# Minibinder design against a DUF4488 domain-containing protein

Target sequence, from a Bacteroidota DUF4488 domain-containing protein: MTKTITSGRLIFTIYNRKTDSLEITGQGKAITNGNQYIETFEQSTDKDLLKEPVVFTYKVEGDKLSYEGGTKNMHIVEVLKKIE

Starting minibinder, 78 residues: SNFPLAQQLPEKTLRRLLEEGNVDGLKKLVEDFLDVEGEPKVEVDQDDKAYYVTIEARIRDENGRPFPLRRKIRLPKQ

Predicted structure:
């Protein structure tokens, strides 16, 4: 999956690496507001992404990025660490 | 930007694979969506309210450098 965010706009692609086919793509807005990160999709081949914003609360602590959120139908807690 | 790896798994596909008990399909979905290095670790649990998926993987950034990731997903049953 690839995301590009420029001036608050979001373009994303999800690419099946085995078949070289574009599976899901779309665009919308991505903003931060304090410790919140909010994605609002305006166009998507996955129409469920258009139903509500995806809202995450995030925290950066040294080499660790933590976030928690999602939608009413999918809640995600994630930790990403740099190995360096 | 590094923030955040927003959840981009289509809920319908993930839910279908969970309902089918298709663990190999779940691993493939993770591999296709998270750009993992090596084999991801995917564990599934459930109660009467929800499915719980734990994913541990190494993902590649834009320069191809791997980083460890741990993700927990809760999907309420319909």
């Amino acid at each position: 999956m690839t995301k590009t965010i420029t001036s608050g706009r979001l373009i994303f692609t999800i690419y099946n690496r085995k078949t070289d086919s574009l599976e899901i793509t779309g665009q919308g807005k991505a903003i931060t507001n304090g410790n919140q990160y909010i994605e609002t999709f305006e166009q998507s081949t996955d129409k469920d992404l258009l139903k509500e914003p995806v809202v995450f609360t995030y925290k950066v602590e040294g080499d660790k990025l933590s976030y928690e959120g999602g939608t009413k139908n999918m809640h995600i807690v994630e930790v990403l660490k740099k190995i360096e | 930007s590094n923030f955040p790896l927003a959840q981009q798994l289509p809920e319908k596909t993930l839910r279908r694979l969970l309902e089918e008990g298709n663990v190999d399909g779940l691993k493939k979905l993770v591999e296709d969506f998270l750009d993992v290095e090596g084999e991801p670790k995917v564990e599934v649990d459930q109660d009467d309210k929800a499915y719980y998926v734990t994913i541990e993987a190494r993902i590649r950034d834009e320069n191809g450098r791997p980083f460890p990731l741990r993700r927990k997903i809760r999907l309420p049953k319909q």

The site was built mostly from target strands and loops. In the starting design, the binder's third strand paired backbone to backbone with target His75, Val77, Val79 and Lys81. Its first helix touched target Met74, its second lay by target Ile14, Asn16 and Arg17, and its N-terminal loop reached target Val60 and Leu65. All structures and outcomes here are computed predictions, plausible but untested by experiment.

## The paired strand and its flanks

When D32E and P68E were introduced, the predicted complex was tighter. In the second helix, Glu32 only grazed target Tyr15 and Asn16, whereas aspartate had rested against Asn16. Glu68 kept the backbone hydrogen bond to target Lys81 and the contact with Ile83. Glutamate generally suits a strand better than proline, which may have helped, though the changes were not separated. This candidate became the current lead.

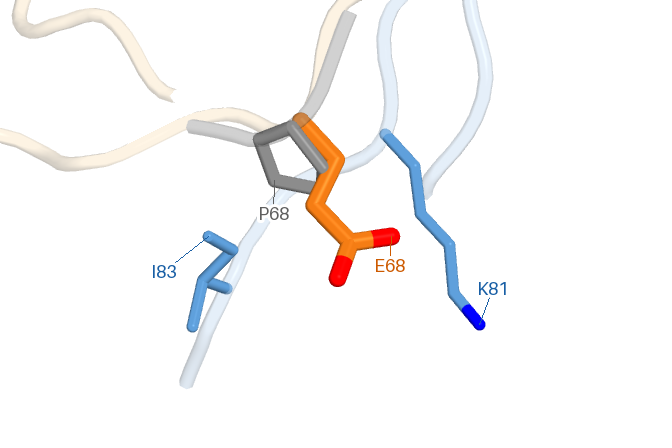
P68E beside target Lys81 and Ile83, with the old side chain in gray, the new one in orange and target residues in blue. The close-ups each come from a single predicted structure, whose polar contacts are dashed; a bond that most other predictions lack is treated as absent in the text.

Together, L5I, E68L and L69M had a neutral influence on predicted binding. Ile5 in the N-terminal loop still met target Lys3 and Ile5. On the strand, Leu68 kept its backbone bond to target Lys81, and Met69 covered target Glu78 and Leu80 as leucine had. The lead was retained.

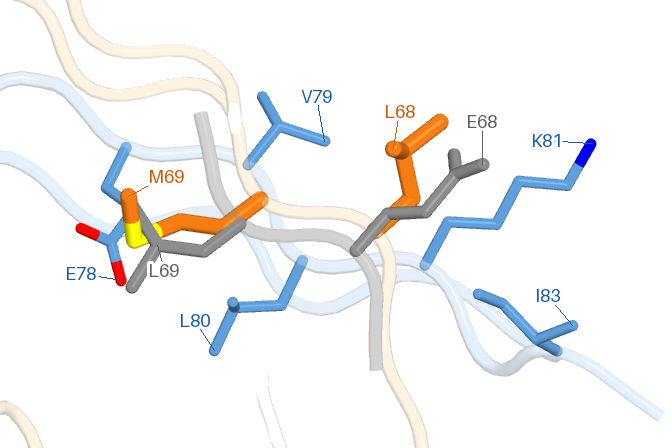
E68L and L69M near target Glu78, Leu80, Lys81 and Ile83.

The bottom line on F33Y with F67W was that computed binding was unaffected. Tyr33 in the second helix lay against target Ile14, like the phenylalanine before it. The larger ring of Trp67, on the strand, added target Leu80 to its contacts with Lys81 and Lys82, with no net benefit. Neither change was kept.

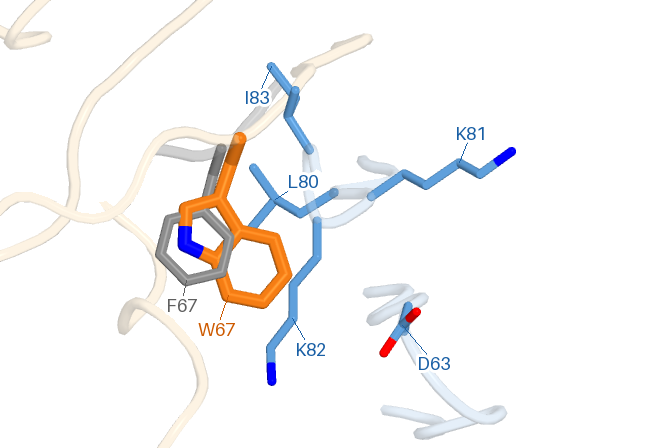
F67W beside target Leu80, Lys81 and Lys82.

The model's best guess was that Q7K, E32D and R65K left binding unchanged. Lys7 in the loop took over glutamine's contact with target Met1, and Asp32 formed a backbone bond to that same residue. Strand position 65 had no lasting partner with either basic side chain. The lead stood.

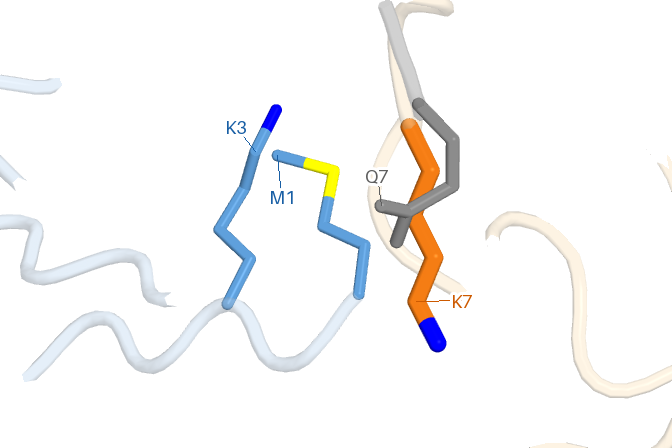
Q7K near target Met1 and Lys3.

With F3I, L9V and K28P, binding was expected to stay level with the current lead. Phe3 had occupied a patch including target Val60, Leu65 and Lys82, while Ile3 settled on target Thr32 and Tyr37, suggesting that the loop had more than one usable resting place. Position 9 still only brushed target Met74, and helix position 28 remained unengaged. These changes were dropped.

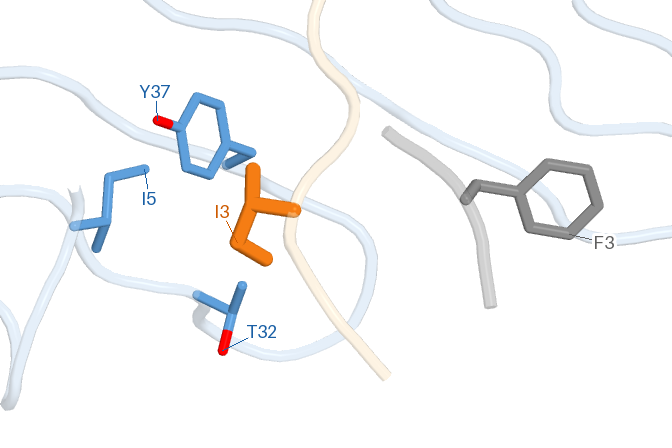
F3I near target Ile5, Thr32 and Tyr37, with the old binder laid onto the new pose.

As modelled, the combination of E68T, L69Y and R71Y was a loss for binding. On the strand, Thr68 preserved the backbone pairing and Tyr69 gained a hydrogen bond to target Glu78. Tyr71, however, lacked arginine's salt bridge to Glu78 and its hydrogen bond to target Tyr67. Those losses or the bulk of the new rings could have mattered, but the cause was not isolated. The lead was unchanged.

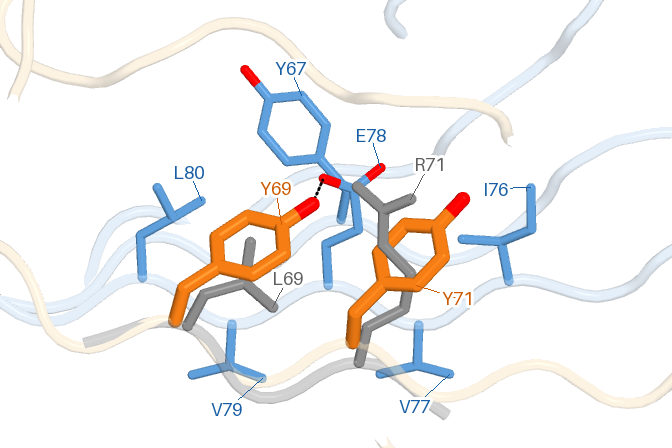
R71Y and L69Y near target Tyr67, Ile76, Glu78 and Leu80.

## Helix contacts and the strand's middle

When F33R and R71M were introduced, the modelled complex was tighter. Position 33 exchanged nonpolar contact with target Ile14 for a salt bridge to target Glu23. Met71 only skimmed target Val77 and Glu78, giving up the polar bonds of arginine, so those bonds were evidently dispensable.

The binder also shifted. Its Phe3 left the target's Val60 patch for Lys3 and Tyr37, and its Pro4 met target Phe56. The gain may have come from this new seating as a whole, and the candidate became the current lead.

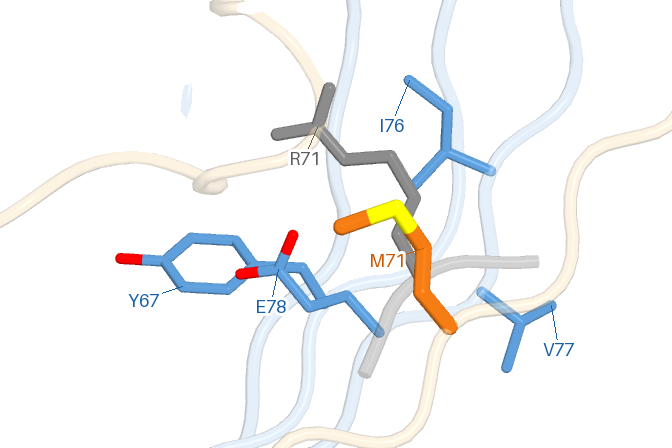
R71M near target Tyr67, Ile76, Val77 and Glu78.

L14T with R74W disfavored binding in the prediction. Thr14 in the first helix still touched target Met74, though with less nonpolar surface than leucine. Trp74 kept the strand's backbone bond to target His75 and added side-chain contact there. Yet the binder moved, taking its Phe3 and Pro4 off target Lys3, Tyr37 and Phe56, which may explain the decline. Both changes were discarded.

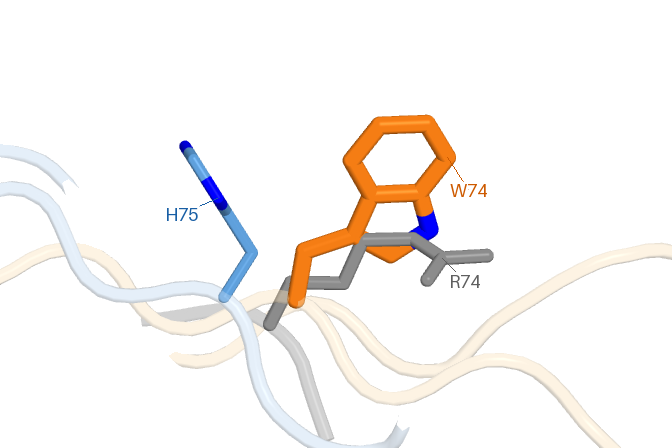
R74W beside target His75.

For R33Y with F67K, the computed verdict was no real effect on binding. Tyr33 replaced the salt bridge to target Glu23 with a hydrogen bond and lay against target Ile14, Tyr15 and Asn16, which may have compensated. Lys67 lost target Leu80 but stayed against Lys81 and Lys82. Arg33 and Phe67 remained in the lead.

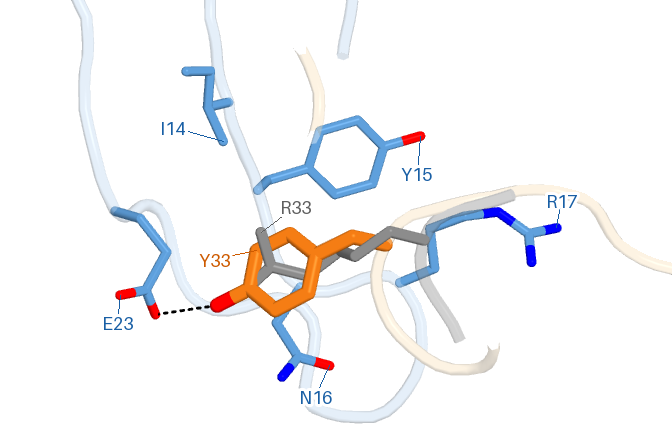
R33Y near target Ile14, Tyr15, Asn16 and Glu23.

The model suggested that N2H, K28E and K72R strengthened binding. His2 in the loop and Arg72 on the strand kept the existing hydrogen bonds through the backbone, to target Tyr67 and Val77 respectively. The clearest difference was in the second helix, where Lys28 had no stable partner and Glu28 formed a salt bridge with target Lys18. Charge pairing was thus a plausible, though not isolated, contributor. This candidate became the current lead.

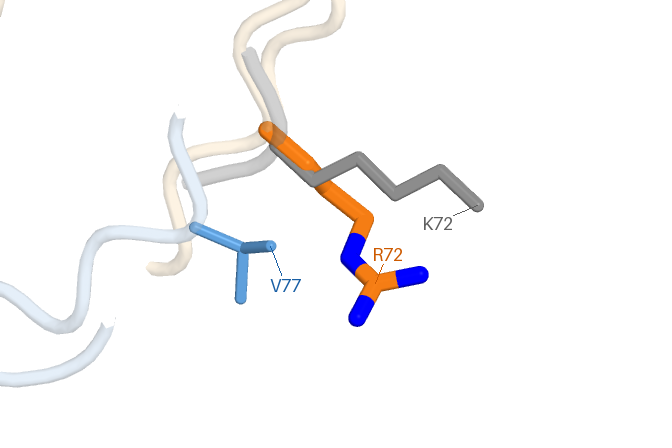
K72R beside target Val77.

With L5I, K12A and E28R, binding was expected to decrease relative to the current lead. Ile5 reproduced leucine's contacts with target Glu78 and Leu80. Ala12 in the first helix lost lysine's salt bridges to target Asp46 and Asp48, and Arg28 lost the one to target Lys18. Binder Glu11 also ended up near the like-charged target Asp48. Poorer charge matching on the helices was the likely cost, and the lead was retained.

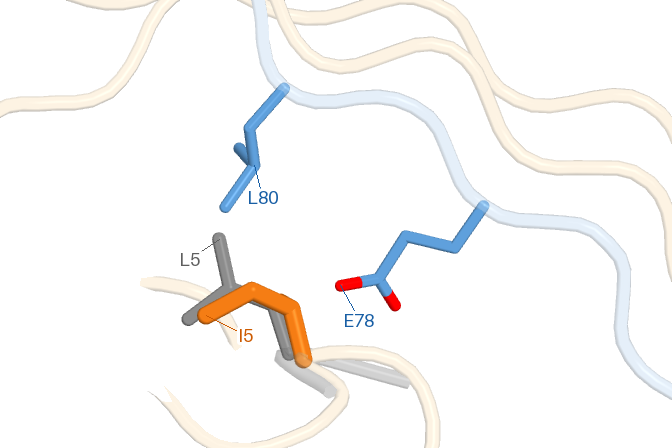
L5I beside target Glu78 and Leu80.

## The N-terminal loop and the strand's backbone

On the model's reading, F3P with R70E was a setback for binding. Phe3 had spanned target Met1, Lys3 and Tyr37, but the small proline ring reached only Tyr37. Binder Gln7 also lost its hydrogen bond to target Lys3. Glu70 maintained the strand's backbone bond to target Val79, so the visible damage lay in the loop. Neither change was adopted.

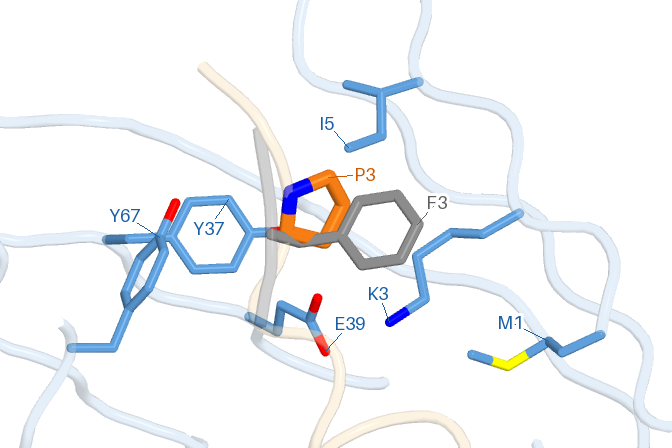
F3P near target Met1, Lys3 and Tyr37.

When F3P was introduced with L5A, the predicted complex was weaker. Pro3 made only glancing contact with target Tyr37 and Tyr67, and the bond from binder Gln7 to target Lys3 again disappeared. Ala5 kept its backbone bond to target Glu78 but no longer packed against Glu78 or Leu80. The repeated decline cast suspicion on proline at position 3, and the lead stood.

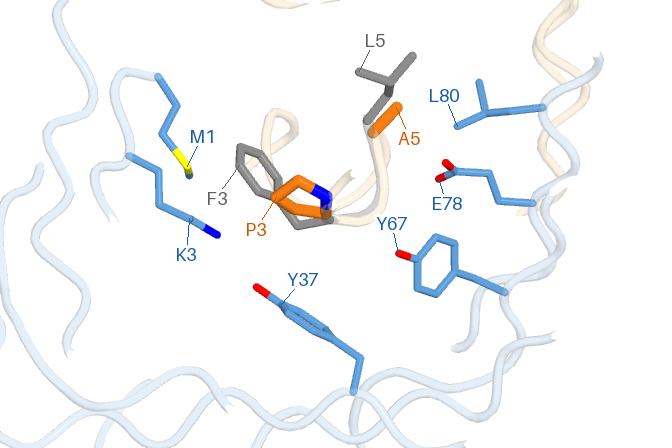
F3P and L5A near target Lys3, Tyr37, Glu78 and Leu80.

A6Q with F67M worked against modelled binding. Gln6 still touched target Ile76 but lost the backbone hydrogen bond that alanine had made to target Glu78. Nearby, binder Leu5, Gln7 and Pro10 came away from target Leu80, Phe56 and Ile14 respectively, as though the longer side chain had unsettled the loop. Met67 retained phenylalanine's partners, target Leu80, Lys81 and Lys82. The candidate was set aside.

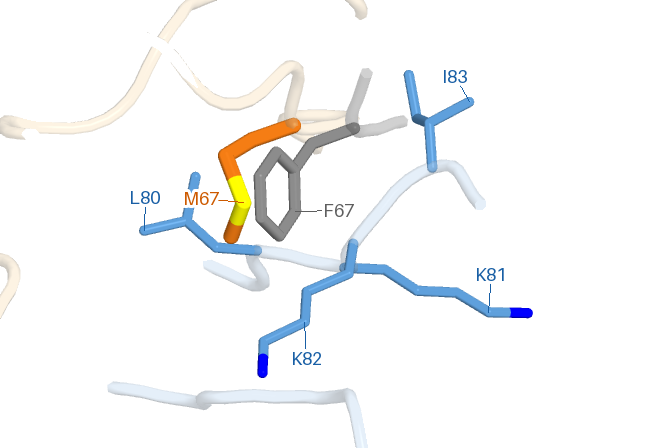
F67M near target Leu80, Lys81 and Lys82.

The upshot of L5A with F67M was essentially unchanged predicted binding. Ala5 again kept its backbone bond to target Glu78 while giving up side-chain packing, and Met67 again covered target Leu80 through Lys82. Tolerance of this pair pointed to F3P and A6Q as the likelier liabilities in the preceding candidates. The lead did not change.

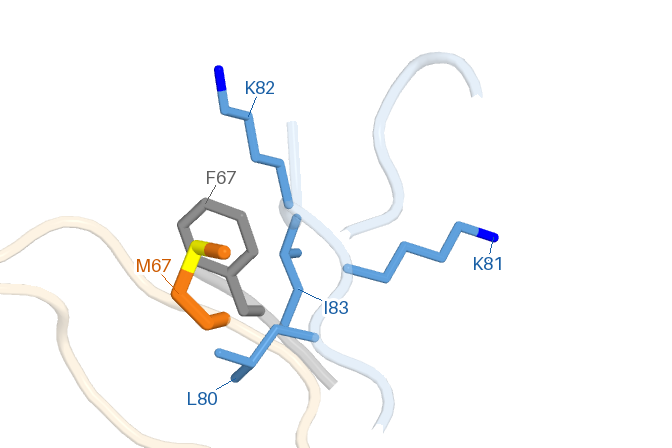
F67M alongside target Leu80, Lys81, Lys82 and Ile83.

The best estimate was that L5A, R16K and R70E left binding where it was. Ala5 behaved as before, and position 16 in the first helix had no consistent target partner with either residue. Glu70 still paired with target Val79. A backbone bond needs no particular side chain, which probably explained why reversing the charge was tolerated. The lead was kept.

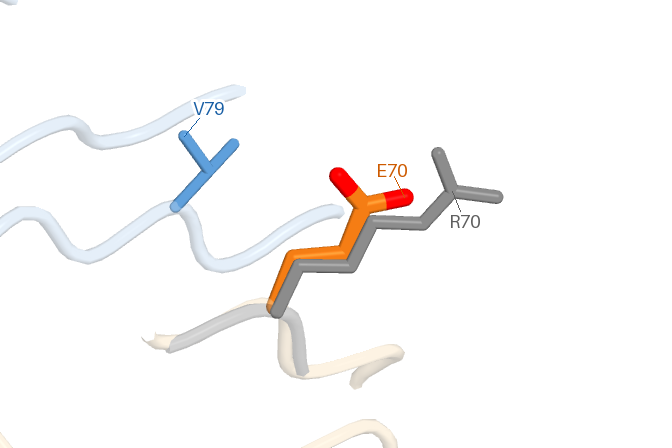
R70E beside target Val79.

## The second helix and the neighboring strand

With E28A and E32Q, binding was expected to fall below that of the current lead. Alanine could not maintain the salt bridge from position 28 to target Lys18. Position 32 went from a faint contact with Lys18 to an equally faint one with target Arg17. Removing negative charge beside this basic patch was the probable cost, consistent with the earlier E28R candidate. Both glutamates stayed in the lead.

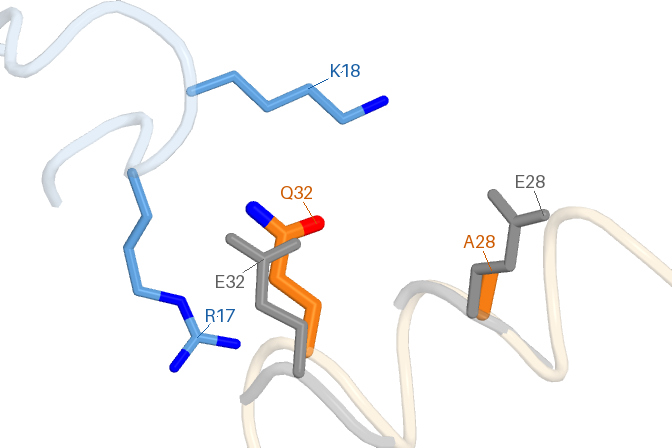
E32Q and E28A near target Arg17 and Lys18.

In the model's view, E32D, R33F and M71R together were a large loss for binding. Asp32 gained a salt bridge to target Arg17, and Arg71 recovered its bonds to target Glu78 and Tyr67. Phe33 returned to target Ile14, forfeiting the bridge to Glu23. The binder shifted, with its Phe3 back at the target's Val60 patch and its His2 and Pro4 parted from target Tyr67 and Phe56. New polar bonds apparently could not make up for the altered seating, and the candidate was rejected.

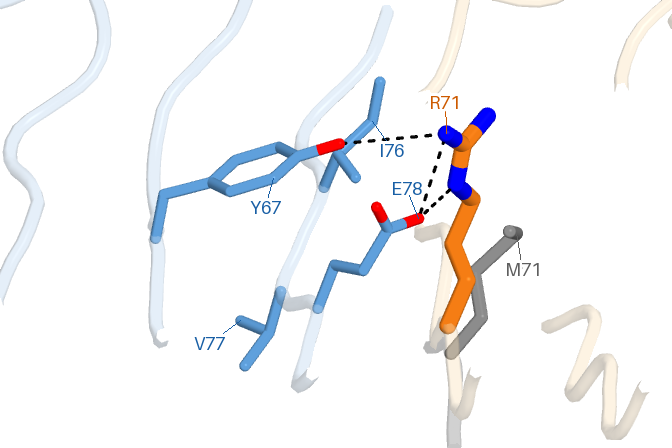
M71R near target Tyr67, Ile76 and Glu78.

When R33S and F67W were introduced, the computed complex was weaker. Ser33 lost the bridge to target Glu23 and made only marginal contact with target Met1 and Ile14. Trp67 retained target Leu80, Lys81 and Lys82. The binder again moved, its Phe3 leaving target Lys3 and its Pro4 leaving target Phe56. Tryptophan had been tolerated in an earlier pose, so the short serine was the likelier cause. The lead was retained.

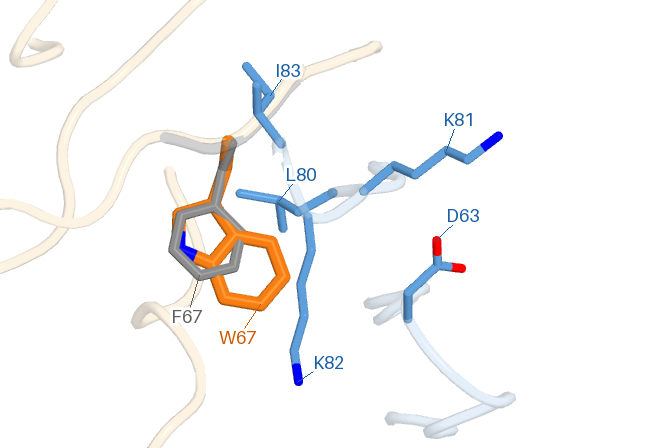
F67W near target Leu80, Lys81 and Lys82, with the old binder laid onto the new pose.

## The interface as a whole

The best design overall came from the N2H, K28E and K72R candidate, which also carried D32E, P68E, F33R and R71M. It was predicted to bind far better than the starting design, with a confidently modelled interface.

Final sequence: SHFPLAQQLPEKTLRRLLEEGNVDGLKELVEERLDVEGEPKVEVDQDDKAYYVTIEARIRDENGRPFELRMRIRLPKQ

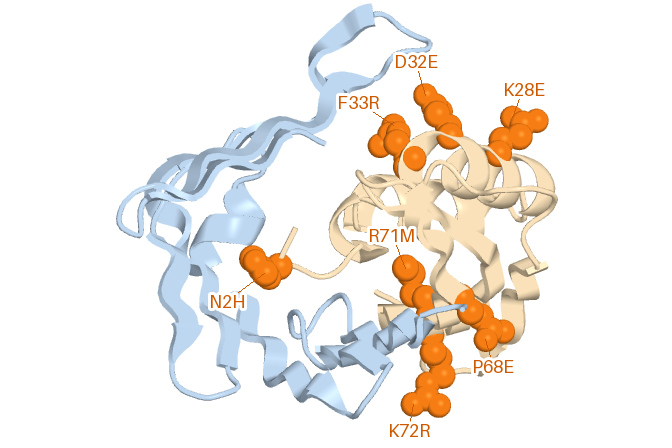
The whole final complex, with the target in pale blue, the binder in pale orange and side chains that differ from the start as orange spheres.

The predictions favored a binder strand paired with the target's edge from His75 to Ile83, through the backbone of positions 66, 68, 70, 72 and 74. Side chains were fairly interchangeable at 68 and 70, and position 67 accepted several long or aromatic residues against target Lys81 and Lys82. Leucine or methionine suited position 69. Methionine at 71 accompanied the preferred pose, while the candidates that introduced tyrosine or restored arginine there fared worse.

On the helices, the predictions favored complementary charges: binder Lys12 by target Asp46 and Asp48, binder Glu28 by target Lys18, and a long side chain at 33 able to bond with target Glu23, either arginine or tyrosine. Leu14 provided nonpolar contact with target Met74. In the loop, they favored a large hydrophobic residue at 3 against target Lys3 and Tyr37, Pro4 against target Phe56, and a small residue at 6 whose backbone could reach target Glu78.

Although these changes were only tested in combination, the predictions argued against proline at 3, glutamine at 6, removing the charges at 12 and 28, and serine or phenylalanine at 33. They also disfavored gaining a local contact at the price of pulling the loop off target Lys3 and Phe56.